Substitutions in a minibinder against a bacterial AMMECR1 domain-containing protein

The target was a bacterial AMMECR1 domain-containing protein, with the sequence: MAIAKQTVETAVKTGGLPEVQVTSPKLKEPGAAFVTLNKHGQLRGCIGHIIAQEPLYLCVRDVARSAALEDRRFPPVSPAELPELEYEISILTPPEPVVDLNTVTVGRDGLIMADGLHRGVLLPQVPVEYSWTREEFLSHTCNKAGLPLDCWRKGGVQVSRFQALVFDEAELLKP

The starting minibinder sequence was: DEAARRRAIAAAERYVRRVLRFRGRPPESARLEPDGRVVLSYRVNGQPLVAVLDPDGDFYVYDSATDQLLIAYAR

Backbone model:
Amino acid sequence: MAIAKQTVETAVKTGGLPEVQVTSPKLKEPGAAFVTLNKHGQLRGCIGHIIAQEPLYLCVRDVARSAALEDRRFPPVSPAELPELEYEISILTPPEPVVDLNTVTVGRDGLIMADGLHRGVLLPQVPVEYSWTREEFLSHTCNKAGLPLDCWRKGGVQVSRFQALVFDEAELLKP
Amino acid sequence: DEAARRRAIAAAERYVRRVLRFRGRPPESARLEPDGRVVLSYRVNGQPLVAVLDPDGDFYVYDSATDQLLIAYAR
């Protein structure tokens, strides 16, 4: 998907957003997506929408700009960094509650945890990248939400799951 | 310290305005929690939104009527 790359380059170079022309019907349907930027194999920015509220291509454009310029964990991406960026796009299914945590599946599921003002999300590729077990995935999602690592054992936390179709820059560059 | 609290809230309001691109709407309420989280409440076209900014840099927005998470960092 070239939309994320075009958007980041335009936003970093000019501060604006590109006008993108989209012919694919799937990109015009409502969709929720995350854009992940990596630099030298390390996280450089990641933001996204969990719930589909606008056409997918507009969602991708918006979150690509935000991942590059508005991820408060990192300084804004500079023009000099652009050639070093690696792009990953994750298109999400609608989240659904998890009743039985034993059904959480590493490699399939992303997780959301919520307990009042403590909320966190991890994408399905994250536990695979770290070779986590199901229990480690649950515990790290607790940590992402700012909760104790054992928050999922004690009850009172709401757990939801979703799946993602993930594209990376290597897939985008293939002929 | 009250001045540090006000600076934290002001910084959070500026950040949320950039990310959500609200039409210049200030939050209905803003507070700094004891654990360092800044909590901003908005009403946008009737939808009650809560933005939370964590002291270690994390960020999310949820709809407080449906409890639905809308925007987050996921890594």

All structures and binding effects were predicted computationally rather than measured.

The S64A variant was predicted to be affinity-neutral. Neither serine nor alanine at this binder loop position made a persistent contact with the target, and the parent sequence was retained.

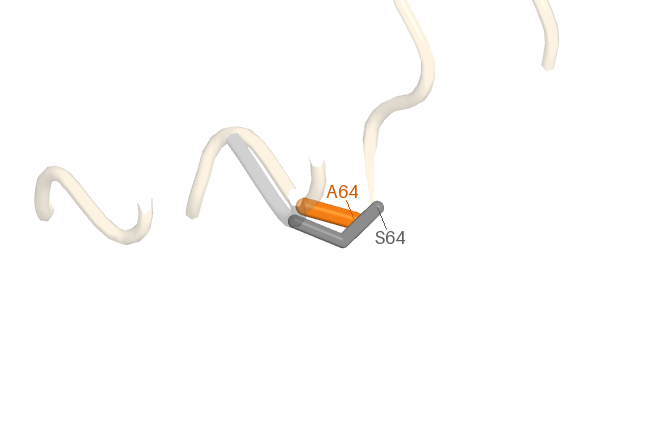
S64A, with the old side chain in gray and the new one in orange; target residues, blue in the close-ups, are too distant to appear here. Only one of the repeated predictions is pictured each time, with dashes for its possible hydrogen bonds; some don't hold up in repeat predictions, and the text doesn't count them.

The A72S/Y73W variant was expected to bind less tightly than the parent sequence and was discarded. In the binder's fifth strand, S72 kept the backbone hydrogen bond to target G48. W73 still packed against target I47, D71 and R73, but lost the tyrosine's contacts with target R72 and K144. Binder A74 also lost its backbone pairing with target L123, suggesting that the pair of substitutions disturbed the end of the strand.

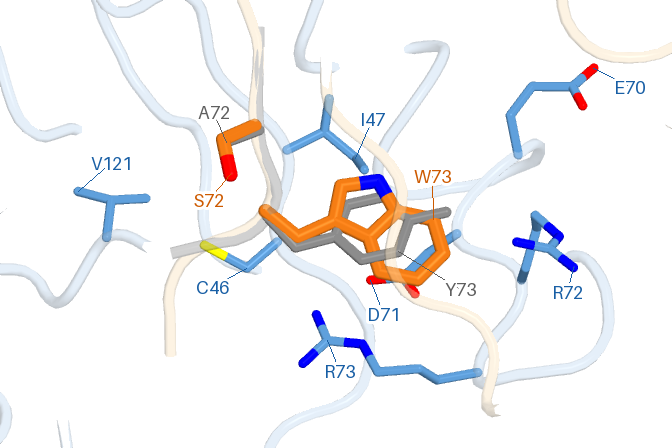
Y73W and A72S, with target C46, I47, E70, D71, R72, R73 and V121.

The complex with the Q68R/A72V variant was modelled as far weaker than that of the parent sequence, which was kept. Binder Q68 had only grazed target I51, while A72 had paired with the backbone of target G48. The variant could not be placed on the target with confidence, so no new contacts were available to explain the result.

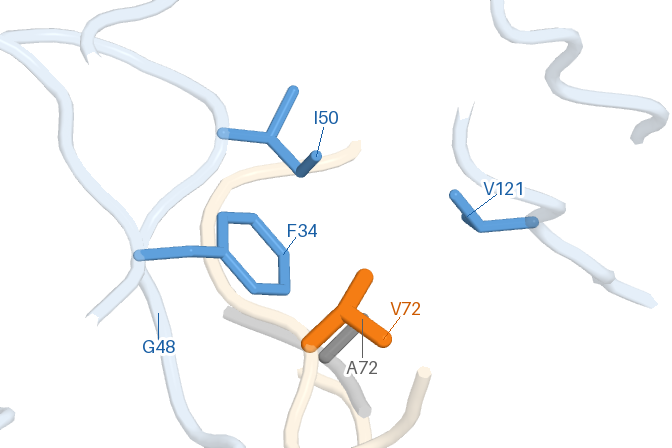
A72V, with target F34, G48, I50 and V121.

Carrying V19I and L69I, the binder was predicted to attach more firmly, and this variant became the parent sequence. In the first helix, I19 packed against target E70 as valine had. In the fifth strand, I69 kept target I50 and V121 but exchanged R119 for I112, and binder A72 gained packing against target V121. The β-branched isoleucine favors strands and may have suited this hydrophobic patch, although its effect was not separated from that of V19I.

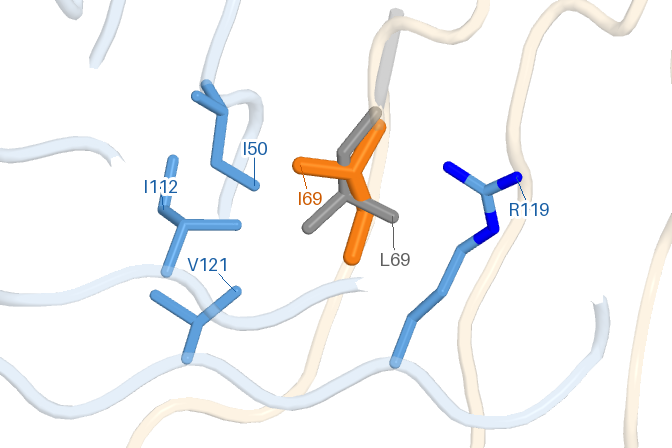
L69I, with target I50, I112, R119 and V121.

The L53F/I69L variant was computed to reduce affinity sharply and was not kept. In the third strand, F53 packed against target R72 as leucine had. The restored L69 touched only target R119, losing I50, I112 and V121, and binder A72 also lost target V121. Withdrawal from the hydrophobic patch was a plausible cause, but L69 had reached part of it in the starting design, so F53 may have contributed.

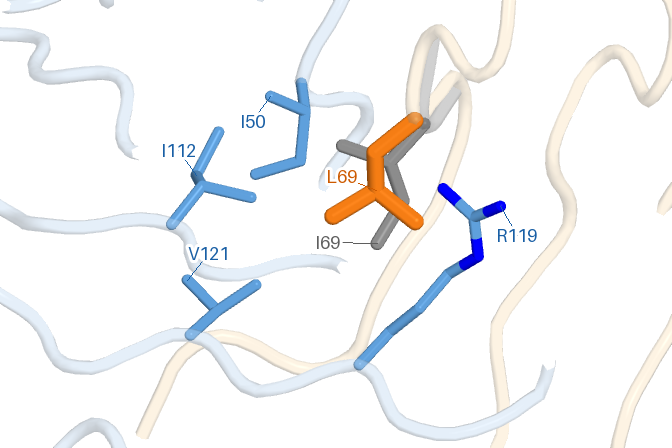
I69L, with target I50, I112, R119 and V121.

The R31K variant was expected to bind about as well as the parent sequence, which remained in place. In the binder's first strand, arginine had only brushed target L117, and lysine made no lasting contact. The substitution preserved the charge at a peripheral site.

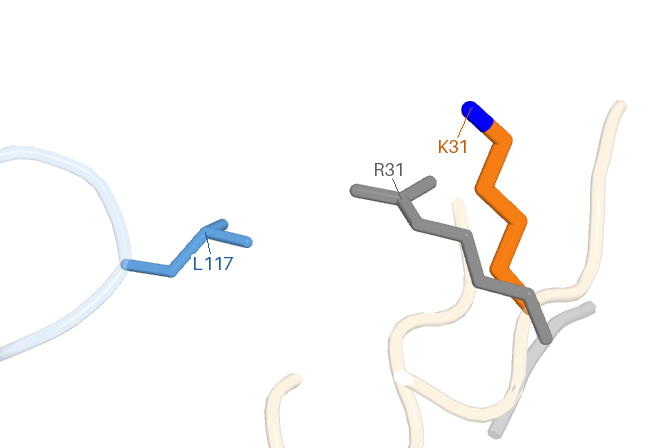
R31K, with target L117.

The R37W variant formed a weaker predicted complex than the parent sequence and was dropped. In the binder's second strand, R37 had hydrogen-bonded to target H118 and the backbone of L117, and packed against both. W37 kept only the packing against H118. The rigid indole apparently could not replace the reach and hydrogen-bond donors of arginine.

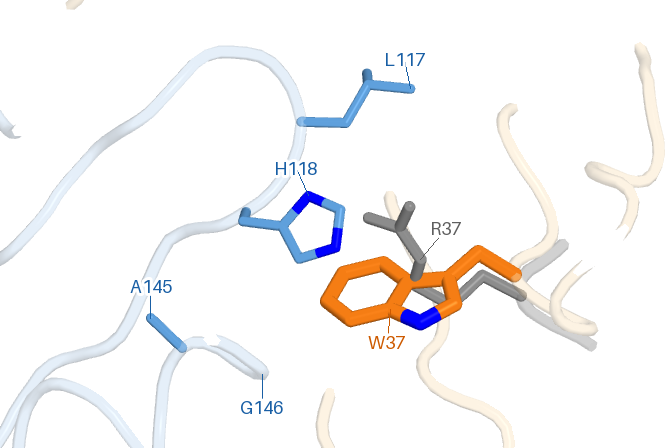
R37W, with target L117, H118, A145 and G146.

With Y60Q and Y73D, the binder was modelled as attaching with about equal firmness, and the parent sequence was retained. In the fourth strand, Q60 kept its contacts with target L117 and R119 but lost the hydrogen bond to the H118 backbone. D73 gave up the tyrosine's contacts with target I47 and R72 and lay near the like-charged D71, but formed salt bridges with target R73 and K144. These charge pairs may have offset the losses.

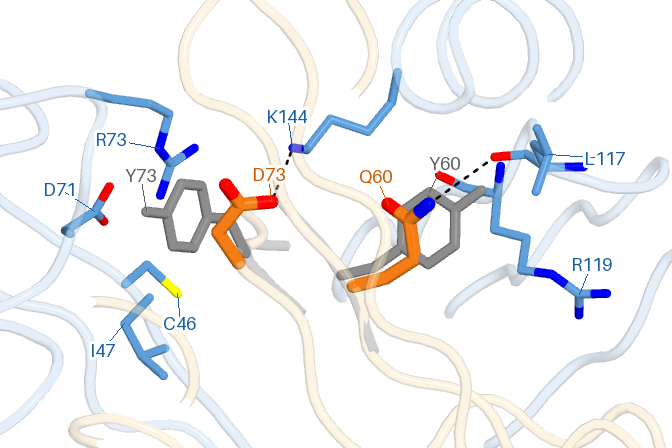
Y73D and Y60Q, with target C46, I47, D71, R73, L117, R119 and K144.

The F22I variant was predicted to enhance affinity and became the parent sequence. Neither residue at this binder loop position made steady contact with the target. However, the adjacent binder R21 gained a hydrogen bond to target S66 and a salt bridge with E70, while binder R18 lost its packing against that glutamate. The benefit was probably indirect, arising from a repositioning of R21 along the target helix.

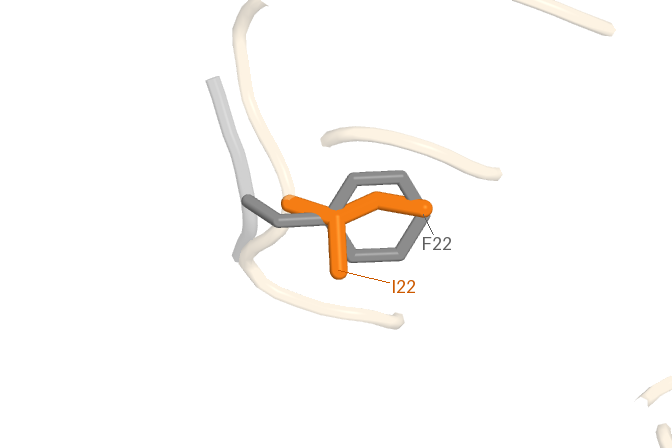
F22I, with no target residue near enough to be drawn.

The Y15Q/R31I variant was expected to bind less tightly than the parent sequence and was set aside. In the first helix, Q15 kept the hydrogen bond to the target E70 backbone and added one to target R72, but lost the tyrosine's packing against E70. I31 made no stable contact. Binder R21 lost its bonds to target S66 and E70, which may have outweighed new packing elsewhere.

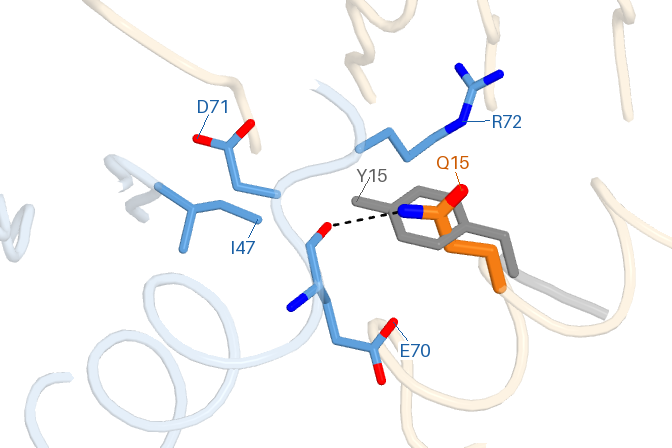
Y15Q, with target I47, E70, D71 and R72.

The modelled complex with the I19Y/R75N variant was much weaker, so the parent sequence was kept. Y19 packed against target I47, S66 and E70, which isoleucine had only skimmed, but binder R21 lost its bonds to target D62, S66 and E70. At the binder's C-terminus, R75 had hydrogen-bonded to target T36 and formed salt bridges with E88 and E129. The shorter, neutral N75 contacted only target L123 and V126. Lost charge pairing at either site could have accounted for the decline.

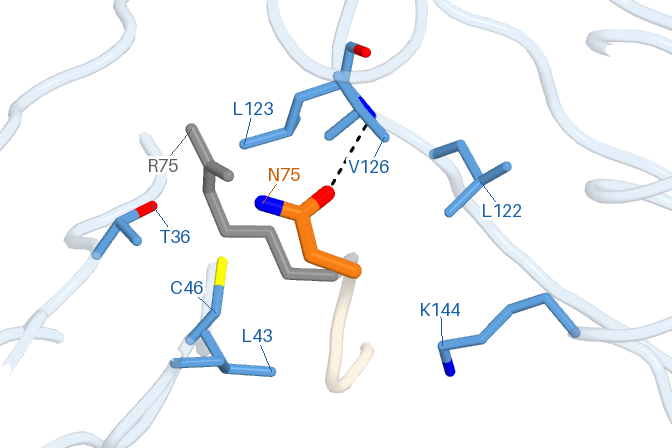
R75N, with target T36, L43, C46, L122, L123, V126 and K144.

Carrying R18E and G57S, the binder was predicted to attach about as firmly as before, and the variant was not adopted. Helical residue R18 had made little contact with target E70, and E18 placed a like charge near it. In the fourth strand, S57 preserved the backbone hydrogen bond to target R72 and added packing against target R73. The two effects may have been small or may have cancelled.

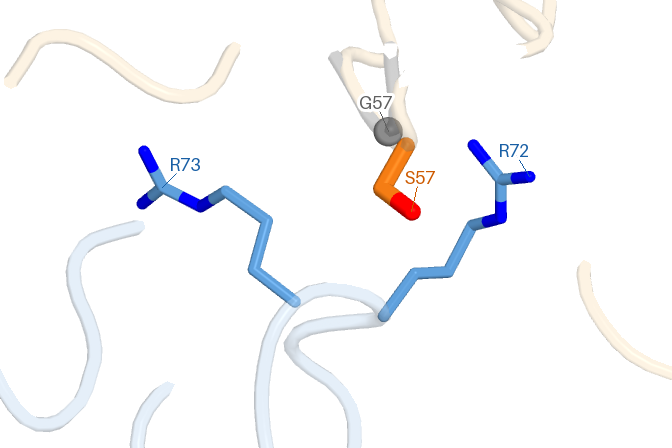
G57S, with target R72 and R73.

The S41T/A74G variant was computed to be affinity-enhancing and became the parent sequence. Position 41, in the second strand, had no steady target contact with either residue. In the terminal loop, G74 gave up the alanine's packing against target F34, V121 and L123, but kept the backbone pairing with L123 and added another with target C46. Glycine's flexibility may have let the backbone satisfy both partners, although S41T could also have contributed.

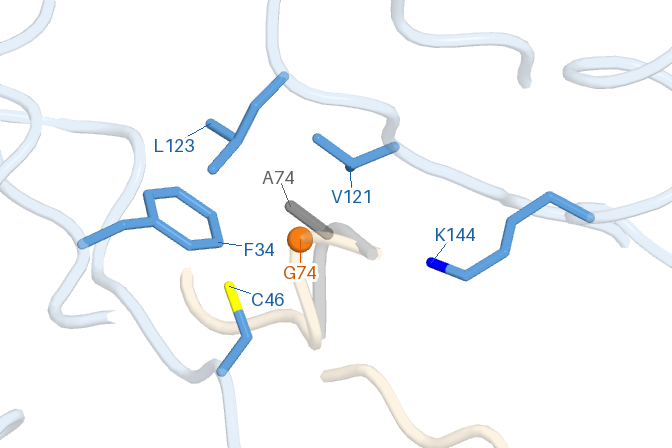
A74G, with target F34, C46, V121, L123 and K144.

The I71N variant was expected to bind far less tightly than the parent sequence and was discarded. In the fifth strand, I71 had packed against target H49, whereas N71 made only marginal contact with target G48 and H49. Binder R21 also lost its hydrogen bonds to target D62 and S66 and its salt bridge with E70. The isoleucine may therefore have helped to position the binder beyond its own contact.

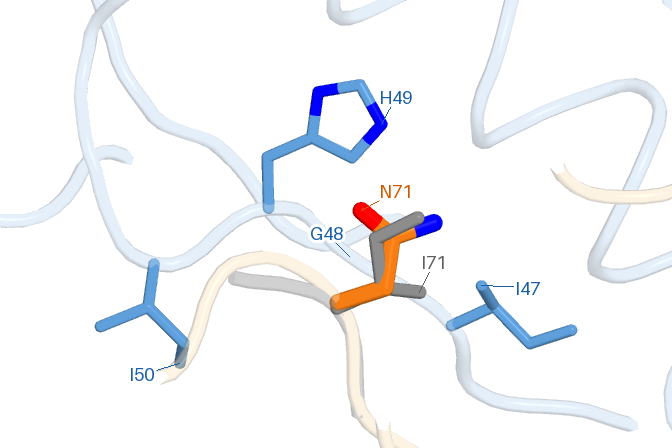
I71N, with target I47, G48, H49 and I50.

The complex with the Q47R variant was predicted to be about as tight as that of the parent sequence, which was retained. In the third strand, Q47 had lightly touched target Q53, and R47 formed a hydrogen bond to it. Binder R37 also gained a bond to the target A145 backbone. These additions brought no evident benefit, perhaps because such polar groups are equally well satisfied by water.

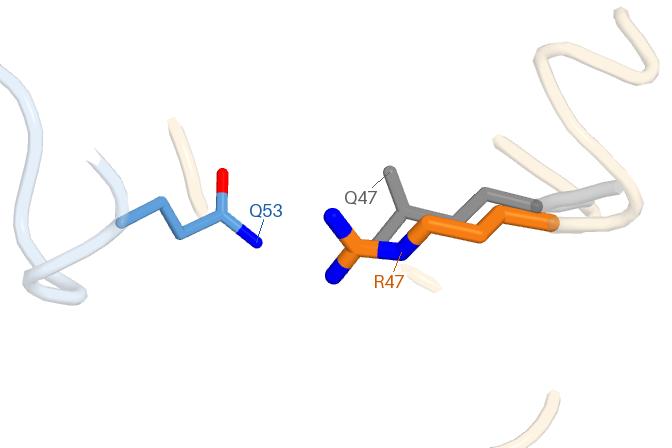
Q47R, with target Q53.

With Y15A and I71V, the binder was modelled as attaching much less firmly, and the variant was not carried forward. A15 still touched target R72 but lost the tyrosine's hydrogen bond and packing at target E70. V71 kept the packing against target H49, yet binder R21 lost the same bonds as with I71N. Either smaller side chain could have loosened the hold on the target helix.

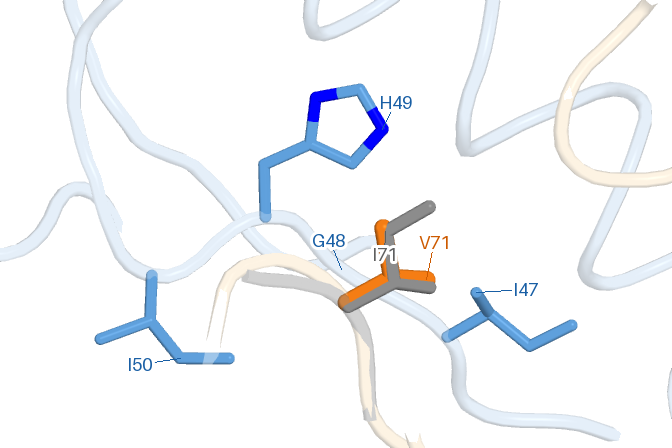
I71V, with target I47, G48, H49 and I50.

The A72I/Y73E variant was predicted to reduce affinity, and the parent sequence was kept. I72 retained the backbone pairing with target G48 and extended its packing from target V121 to F34, I50 and G120. E73 formed a salt bridge with target R72 but lay near the like-charged D71 and lost I47 and K144. Binder L53 and D58 also lost contact with target R72. Because an acidic residue at 73 had been tolerated alongside Y60Q, the bulkier I72 or the longer glutamate may have shifted the binder.

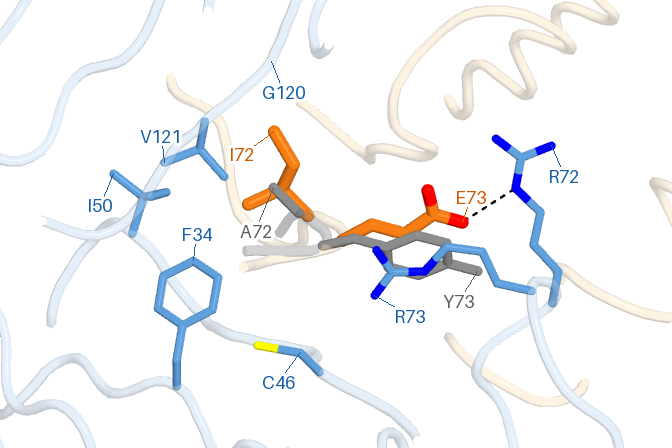
Y73E and A72I, with target F34, C46, I50, R72, R73, G120 and V121.

The G57Q/I71N variant was expected to bind far less tightly than the parent sequence and was dropped. Q57 kept the backbone hydrogen bond to target R72 and added packing against target R73. N71 hydrogen-bonded to target H49 in place of the isoleucine's packing, and binder R21 again lost its bonds along the target helix. I71N alone had caused a large predicted loss, making it the likely cause here.

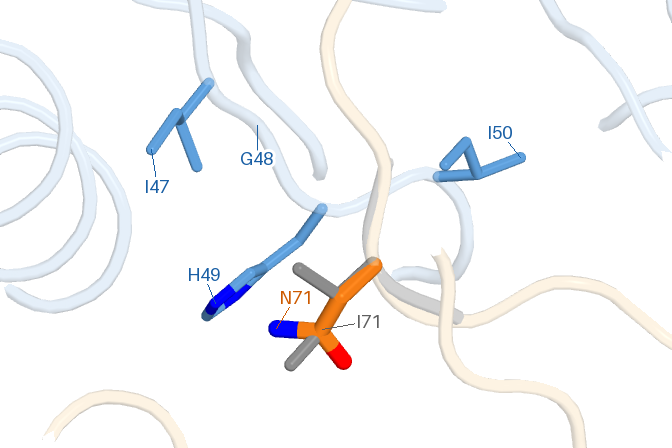
I71N, with target I47, G48, H49 and I50.

The best design carried V19I, F22I, S41T, L69I and A74G and was predicted to bind far better than the starting design, with a confidently modelled interface. Its sequence was: DEAARRRAIAAAERYVRRILRIRGRPPESARLEPDGRVVLTYRVNGQPLVAVLDPDGDFYVYDSATDQILIAYGR

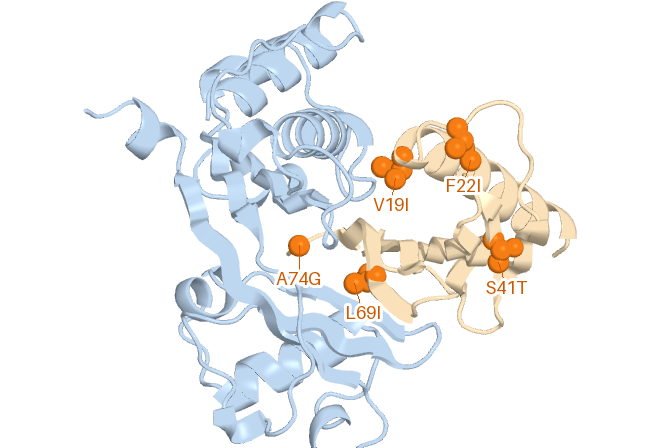
The final complex, with the target in pale blue, the binder in pale orange and side chains that differ from the start as orange spheres.

Overall, the predictions favored a binder strand pairing with the backbone of target G48 and I50, with I69 against the hydrophobic patch of target I50, I112 and V121, and I71 against target H49. Every variant that replaced the small binder A72 fared worse, although each carried a second substitution. The preferred chain end had the aromatic Y73 against target I47, D71, R72 and R73, a flexible G74 pairing with target C46 and L123, and a long, positive R75 reaching target E88 and E129.

Elsewhere, the predictions favored binder Y15 against target E70 and R72, the hydrogen-bonding R37 at target H118, and R21 engaging target D62, S66 and E70, apparently aided by isoleucine at binder position 22. They argued against asparagine at binder position 71 and tryptophan at 37 and, less directly, against extra bulk at 72 or shorter side chains at 15 and 75.